Side-chain preferences of a minibinder against an HNH endonuclease

The target is an HNH endonuclease from Pseudomonadota, or possibly one domain of it.

Target sequence: MANQITKHRKAAFDRQNGRCCYCGFLMWQDAAEPFAKSHRISVAQARPFQCTAEHLKARQDGGSDGPRNIAAACIRCNRTRHKGKKTPEPMQYQELVQKRLDRGGWVSLPAKTTLKRSNPPDLARLFEL

Starting binder, 74 residues: MSDEERWREYDAIVSEAWDEYERIADAAAARLSAEAGVDDDEEYLEIYDEVWNEIETDVVREIDAKLKERFGGR

Computed backbone of the complex, before any changes:
């Protein structure tokens, strides 16, 4: 249910220090405008960093709504992961996202932004994958 | 209007525009993947990312324009 999934997303957000489990950028939970202002980006540019509930094992593959299967991921990473026919494994996807970011892709941010990615979390350790 | 009401209206405008451009990106990525004969899921997601990066500037520009129209250039 939405309340249970939201509770687990918020717990994951806290365990991840507010950063996306894949790209490592800070996320916002409730309102884009304060986040955008704090990081010198527009509200439009803040949308990709909205925190979402990420099923590490996809529901179509039998993944549960339990707290061990719910990570916090930005909407950009979450939605893209599920676009293909087969959803990639979380650690494989994290590697793909980091490779794209290293090449200057995945997100586009103005030079003045203070928003920066950090090293993404060790998914295997945090979620016992 | 309250901050919460403003944030809700911003979110509605931004979400609608991004959802529209996401549908465009979905169609473009599917077409490009089919044309290239891409069968690998990782390659598909890389194509999807390339399409997304190409439309991203337009999405931001459209959202900024819609917000300006609704709120007078905030």
């Amino acid at each position: 249910m939405a309340n249970q999934i939201t509770k687990h997303r918020k717990a994951a957000f806290d365990r991840q220090n507010g950063r996306c489990c894949y790209c490592g950028f800070l996320m916002w939970q409730d309102a884009a405008e304060p986040f955008a202002k704090s990081h010198r980006i527009s509200v439009a540019q803040a949308r990709p960093f909205q925190c979402t509930a990420e099923h590490l094992k996809a529901r179509q593959d039998g993944g549960s709504d339990g707290p061990r299967n719910i990570a916090a991921a930005c909407i950009r990473c979450n939605r893209t992961r599920h676009k293909g026919k087969k959803t990639p494994e979380p650690m494989q996807y994290q590697e793909l996202v980091q490779k794209r970011l290293d090449r200057g892709g995945w997100v586009s941010l103005p030079a003045k932004t203070t928003l920066k990615r950090s090293n993404p979390p060790d998914l295997a350790r945090l979620f016992e994958l | 209007m309250s901050d919460e009401e403003r944030w809700r209206e911003y979110d509605a405008i931004v979400s609608e525009a991004w959802d529209e451009y996401e549908r465009i990106a979905d169609a473009a990525a599917a077409r490009l993947s089919a044309e290239a004969g891409v069968d690998d899921d990782e390659e598909y997601l890389e194509i999807y990312d390339e399409v997304w990066n190409e439309i991203e500037t337009d999405v931001v520009r459209e959202i900024d324009a819609k917000l300006k129209e609704r709120f007078g250039g905030r």

The site is largely helical and rich in basic residues. It runs from target E33 and P34, past V43, A44 and R47, to R76, R79 and the loop around K83, with L96, R100 and W106 alongside. The binder meets it with two helices.

All structures and outcomes described here come from computation, not experiment. Each variant is made from, and compared with, the best design so far, called the template. Edited positions always belong to the binder.

(1) E to Q at position 22 (helix 1) accompanies N to H at position 53 (helix 2). E22 forms salt bridges with target R79 and K83, while N53 only grazes the target. Once both edits are introduced, predicted binding weakens. Neither new residue makes firm contact, and binder Y10 loses its target contacts. Removing an acid from between two basic residues is a likely cause, although neither edit is isolated.

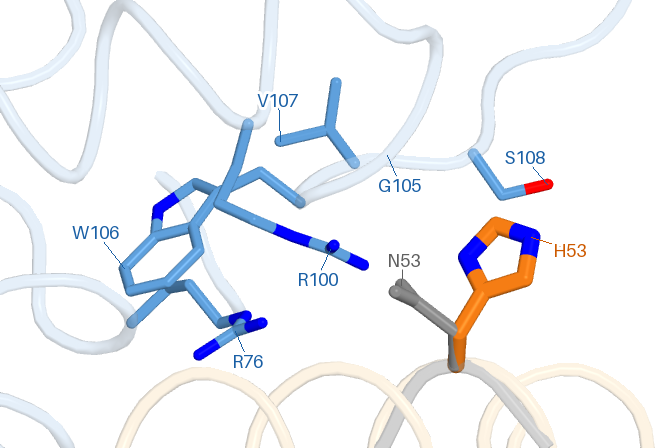
N to H at position 53, with the old side chain gray, the new one orange and target residues, including V107 and S108, blue. Dashes in these pictures mark polar contacts in a single prediction; the text counts only contacts that most of the models share.

(2) L to Y at position 45 joins D to Y at position 49, both in helix 2. L45 nestles among target T80, P88, Y93 and L96; D49 pairs with target R76 and R100 and hydrogen-bonds to the W106 backbone. The modelled variant underperforms the template. Y45 gains backbone hydrogen bonds to target R81 and G84 but leaves Y93, while Y49 keeps its backbone bond without the salt bridges. Two added rings may be too bulky here.

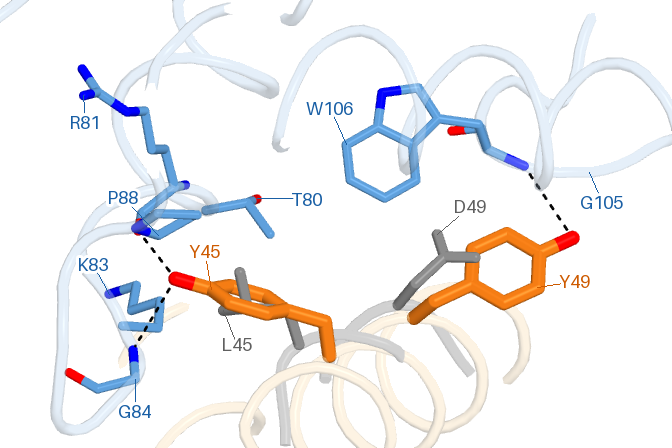
L to Y at position 45 and D to Y at position 49, with target R81, G84, P88 and W106.

(3) E to Y at position 46 comes with N to K at position 53. In helix 2, E46 rests against target R100, and N53 skims the loop around target W106. Predicted binding holds steady. Y46 touches target L96 and R100, and K53 hydrogen-bonds to target S108 and the V107 backbone. The added contacts bring no evident benefit, and neither edit is kept.

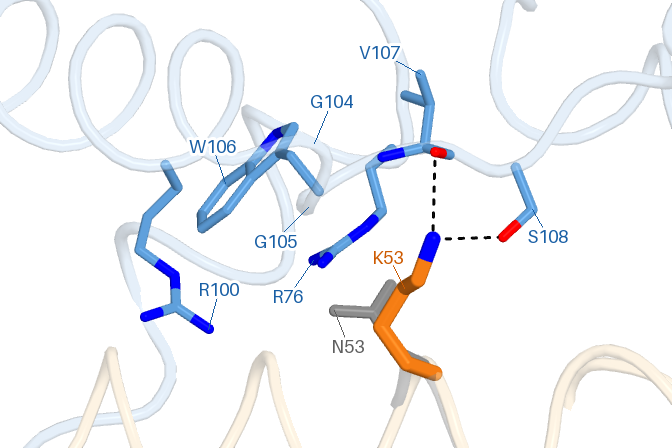
N to K at position 53, near target W106, V107 and S108.

(4) D to N at position 26 (helix 1) is paired with D to P at position 49. D26 forms a salt bridge with target K83, as D49 does with target R76 and R100. With these edits, binding is expected to be far weaker. N26 still hydrogen-bonds to target K83, but P49 touches only target W106. Proline lacks a backbone amide hydrogen and may distort helix 2, though the charge lost at position 26 could also matter.

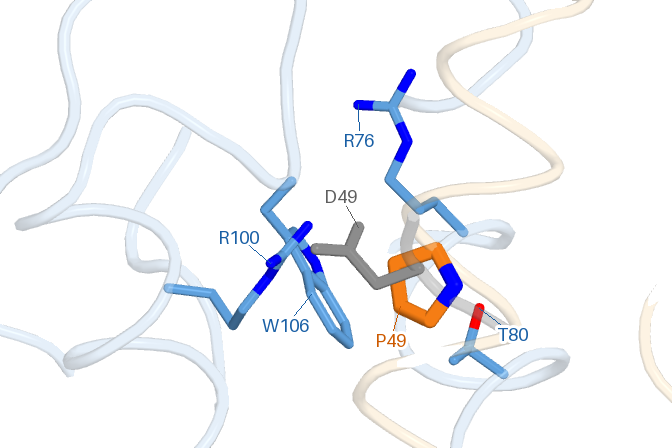
D to P at position 49, among target R76, T80, R100 and W106.

(5) W to N at position 7 (helix 1) accompanies I to V at position 63 (helix 2). W7 covers target A31, E33 and P34, hydrogen-bonding to E33, and I63 touches target A44. The variant is predicted to perform like the template. N7 merely brushes target A31, while V63 still reaches A44. The large ring appears dispensable, but the template stays unchanged.

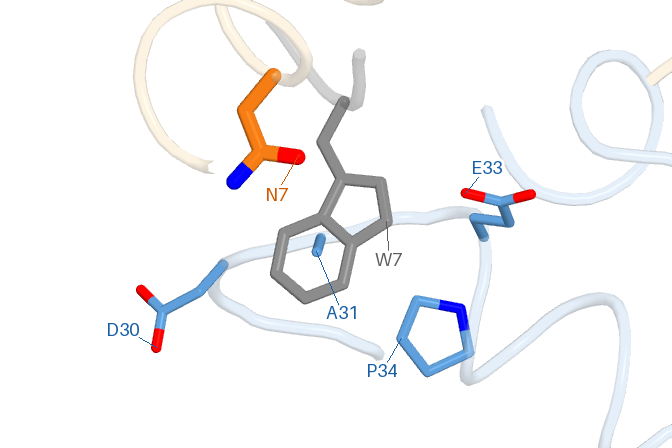
W to N at position 7, beside target A31, E33 and P34.

(6) D to L at position 49 is combined with D to L at position 64, also in helix 2. D49 bridges target R76 and R100, whereas D64 hardly reaches target S42 and A44. Computed binding deteriorates sharply. L49 lies against target R100 and W106 without polar bonds, and L64 meets target A44. A branched hydrophobic group may fit poorly between the arginines, although either leucine could be responsible.

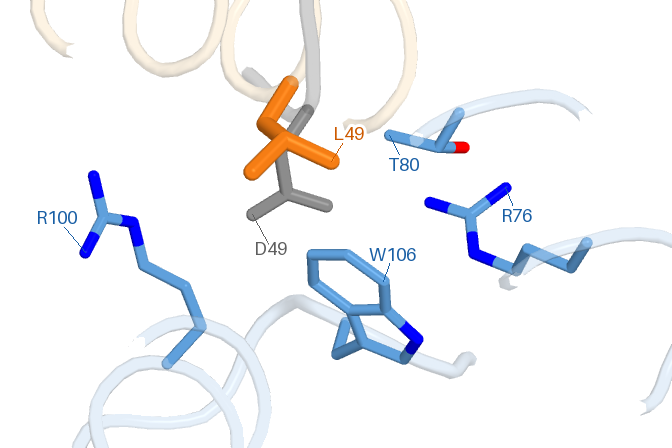
D to L at position 49, among target R76, T80, R100 and W106.

(7) W to Y at position 18 (helix 1) joins D to S at position 49. W18 lies over target R47 and P48 and hydrogen-bonds to the A44 backbone; D49 engages target R76, R100 and W106. Once both are introduced, the design becomes a tighter predicted binder and the new template. Y18 preserves the tryptophan's contacts, while S49 touches only target W106. The salt bridges at position 49 are thus not essential, and a small polar residue may simply fit there. The contacts do not reveal which edit brings the gain.

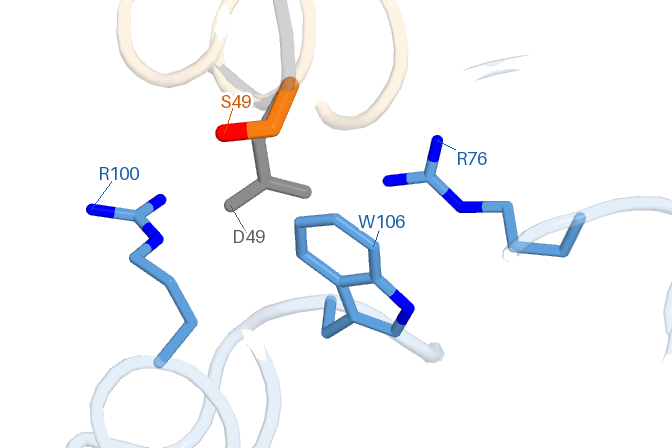
D to S at position 49, with target R76, R100 and W106.

(8) S to D at position 15 comes with Y to T at position 18, both in helix 1. S15 hydrogen-bonds to target R47, and Y18 contacts target A44, R47 and P48. In the prediction, the variant falls behind the template. D15 forms a salt bridge with target R47, but binder D11 loses its own, and T18 scarcely reaches the target. One ion pair seems merely to replace another, leaving the loss of the ring uncompensated.

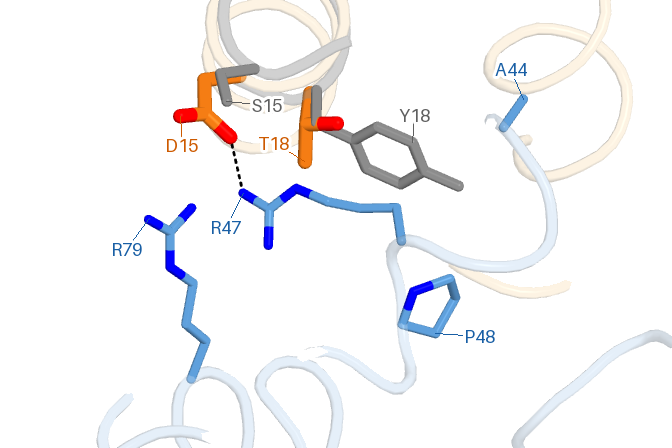
Y to T at position 18 and S to D at position 15, with target A44, R47, P48 and R79.

(9) V to Y at position 59 alters a helix 2 residue with no lasting target contact. Predicted binding improves, and the edit is carried forward. Y59 rests on target A44 and hydrogen-bonds to its backbone. Binder Y18 gives up its own bond there and now touches target I75 and hydrogen-bonds to R76. The gain belongs to this single edit, probably because the longer side chain spans a gap and lets both tyrosines find partners.

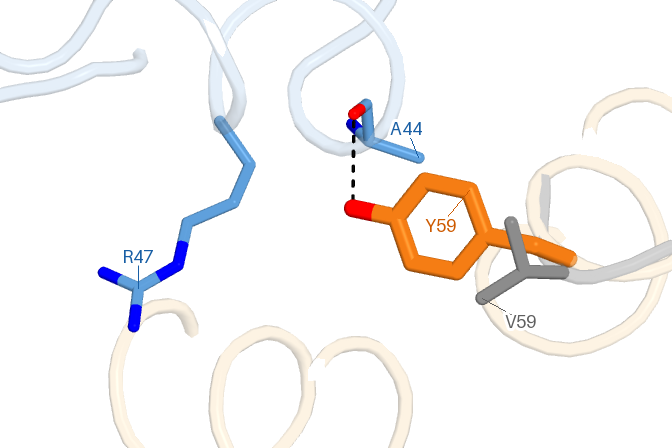
V to Y at position 59, near target A44 and R47.

(10) Y to F at position 44 (helix 2) accompanies I to V at position 63. Y44 lies against target K83 and G84, and I63 against target A44. With both edits, modelled binding tightens, and both enter the template. The new residues keep the same partners, while binder V14, E50 and E56 gain contacts with target V43, R100 and S108, respectively. A subtle reseating may explain the gain, which cannot be assigned to either edit alone.

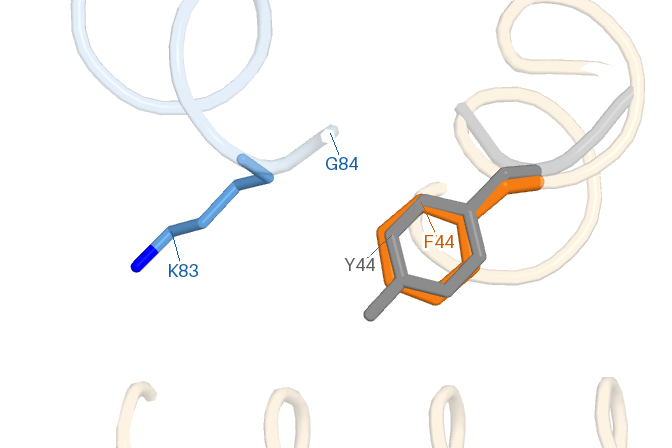
Y to F at position 44, beside target K83 and G84.

(11) E to R at position 22 is paired with F to Y at position 44. E22 bridges target R79 and K83, and F44 touches target K83 and G84. The variant is predicted to underperform the template by a wide margin. R22 hydrogen-bonds to target T80 but brings positive charge close to K83, and Y44 contacts only target K83. Repulsion is a plausible cause, consistent with variant 1, though restoring the tyrosine may contribute.

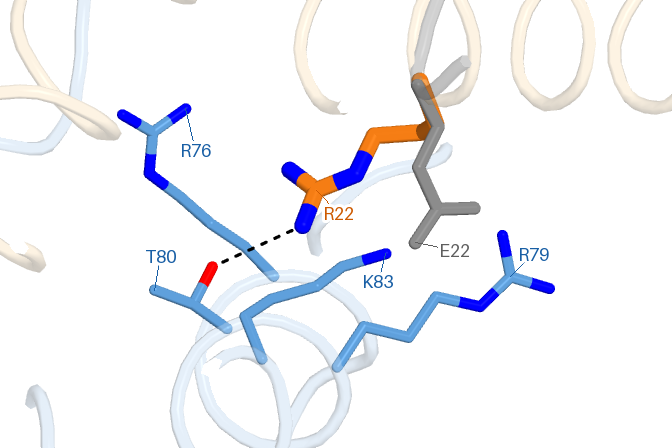
E to R at position 22, among target R76, R79, T80 and K83.

(12) A to D at position 34 (helix 1) joins E to D at position 50 (helix 2). A34 has no persistent target partner, and E50 pairs with target R100. Computed binding holds steady, so the template stands. D34 stays clear of the target and D50 retains the salt bridge, suggesting that either acid can reach.

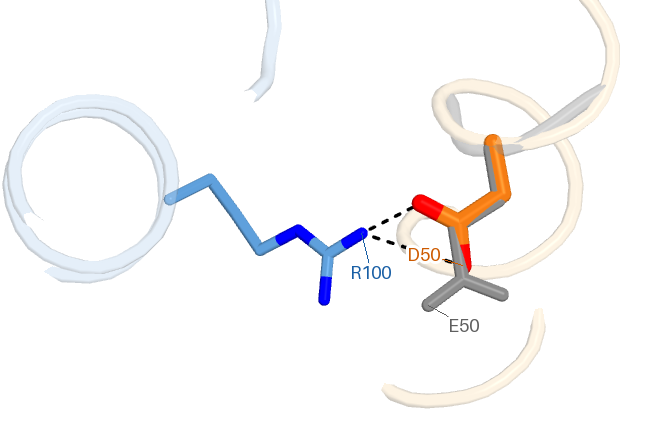
E to D at position 50, with target R100.

(13) A to D at position 34 now appears alone, again replacing an alanine outside the interface. The binder is predicted to be neither tighter nor weaker, and the edit is not kept. D34 finds no stable partner, which probably explains why its charge matters so little.

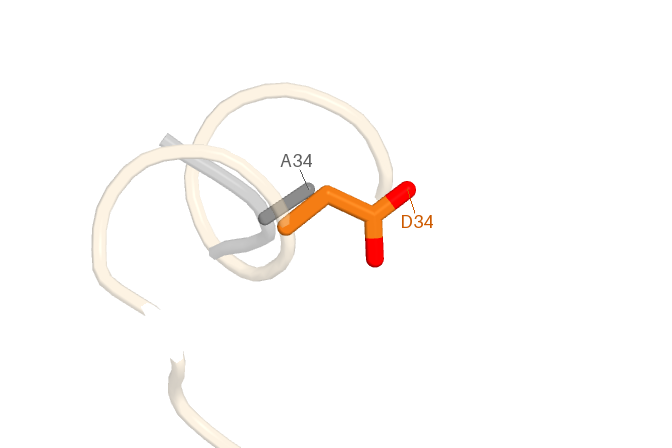
A to D at position 34, with no target residue near enough to draw.

(14) W to Y at position 7 comes with S to G at position 15. W7 covers target A31, E33 and P34, and S15 hydrogen-bonds to target R47. The modelled variant performs like the template, which is retained. Y7 covers the same patch without the hydrogen bond to target E33, and G15 only grazes target R47. Neither hydrogen bond appears essential.

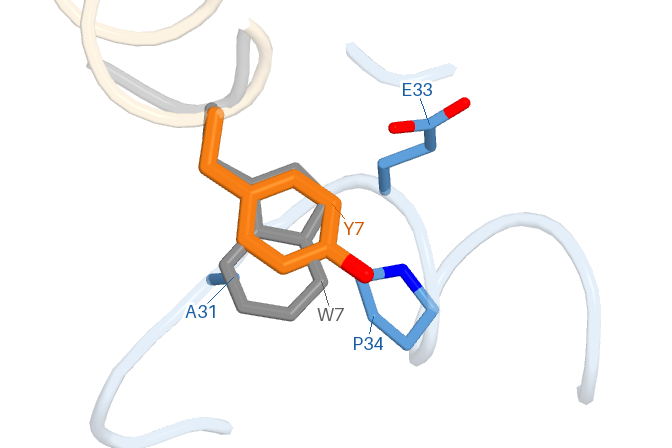
W to Y at position 7, against target A31, E33 and P34.

(15) W to Y at position 7 recurs with E to D at position 46. W7 occupies the patch around target E33, and E46 forms a salt bridge with target R100. Predicted binding stays level, and neither edit is adopted. Y7 again fills the patch, and D46 pairs with both target R100 and R103. The extra ion pair may add little because water competes for surface charges.

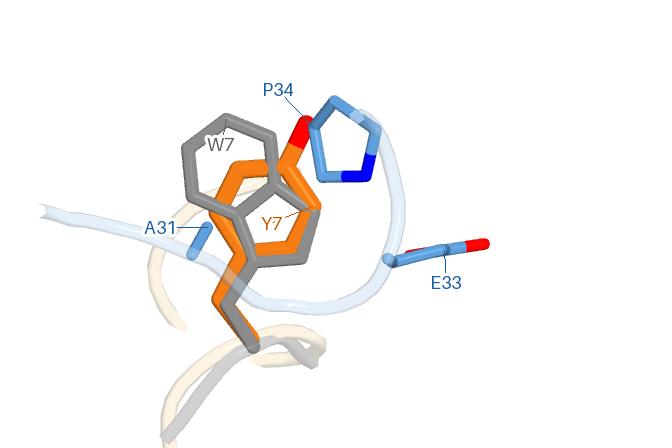
W to Y at position 7, shown with target A31, E33 and P34.

(16) F to E at position 44 accompanies S to Y at position 49. F44 leans on target K83 and G84, and S49 on target W106. Once these are introduced, the design becomes a weaker predicted binder. E44 loses steady contact, Y49 touches target T80 and W106, and binder L45 leaves target P88 and Y93. Either the lost ring at position 44 or the bulk at position 49 could unseat this part of helix 2.

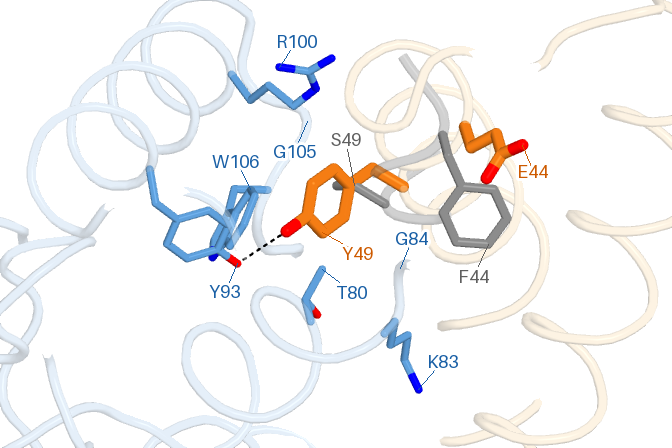
S to Y at position 49 and F to E at position 44, with target T80, K83, G84, Y93 and W106.

(17) V to R at position 14 (helix 1) joins Y to W at position 59. V14 touches target V43 and R47, and Y59 hydrogen-bonds to the target A44 backbone. The computed variant falls far short of the template. R14 keeps only target V43, while W59 shifts to target R47 and P48 without the backbone bond. An arginine near target R47 may be unfavorable, and the larger ring may crowd binder Y18, which loses contact with target P48.

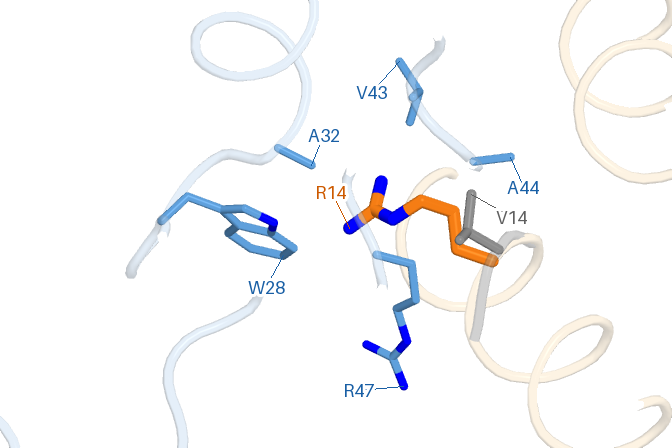
V to R at position 14, near target V43, A44 and R47.

(18) V to T at position 14 alone replaces the valine lying against target V43 and R47. Expected binding holds steady, and the template keeps valine. T14 preserves both contacts and adds a hydrogen bond to target R47. The two side chains are similarly small and branched, so shape may matter more here than polarity.

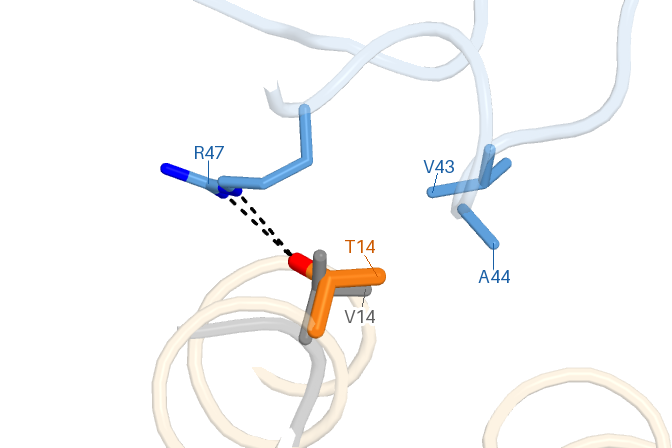
V to T at position 14, near target V43, A44 and R47.

(19) Y to W at position 48 (helix 2) is combined with Y to F at position 59. Y48 contacts target T80 and K83, and Y59 bonds to the target A44 backbone. The variant is predicted to underperform the template. W48 retains only target K83, and F59 touches target A44 without a hydrogen bond. Binder Y18 also loses its bond to target R76. The hydroxyl of Y59 probably matters, although the edit at position 48 may share responsibility.

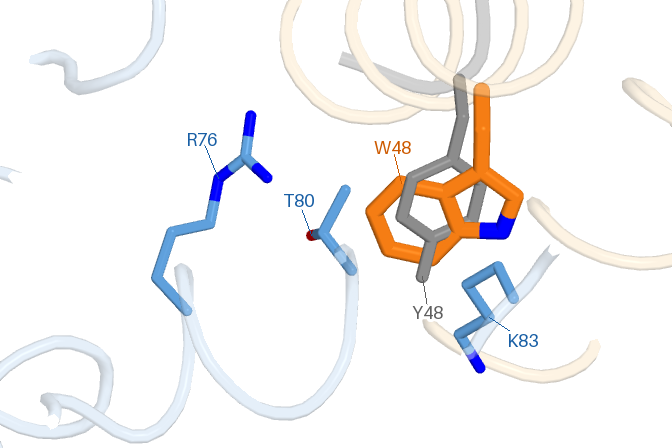
Y to W at position 48, with target R76, T80 and K83.

The best design overall is variant 10, predicted to bind far better than the starting design, with a confidently modelled interface. It carries W to Y at position 18, Y to F at position 44, D to S at position 49, V to Y at position 59 and I to V at position 63.

Final sequence: MSDEERWREYDAIVSEAYDEYERIADAAAARLSAEAGVDDDEEFLEIYSEVWNEIETDYVREVDAKLKERFGGR

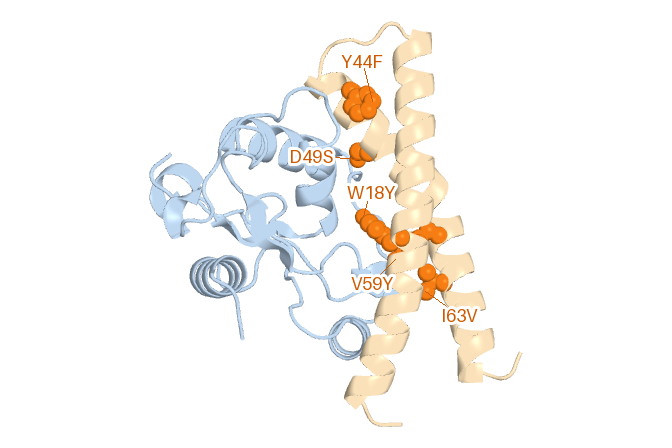
The final complex, with the target pale blue, the binder pale orange and side chains that differ from the start as orange spheres.

The predictions favor a binder that combines well-placed acids with closely fitting rings. The clearest preference is for tyrosine at position 59, which reaches the backbone of target A44. Paired edits, which give less direct evidence, support an acid at position 22 between target R79 and K83, an aromatic residue at 18 over target R47 and P48, and phenylalanine at 44 against target K83 and G84. They are also consistent with keeping binder L45 and Y48 near target T80 and a small polar residue, such as serine, at 49. Position 14 accepts valine or threonine, and positions 7, 15, 34, 46 and 50 tolerate some change.

The same predictions argue against arginine at binder positions 14 and 22, proline or bulky residues at 49, and removing the ring at 18 or 44. Even on this basic surface, an additional salt bridge or hydrogen bond does not reliably improve predicted binding.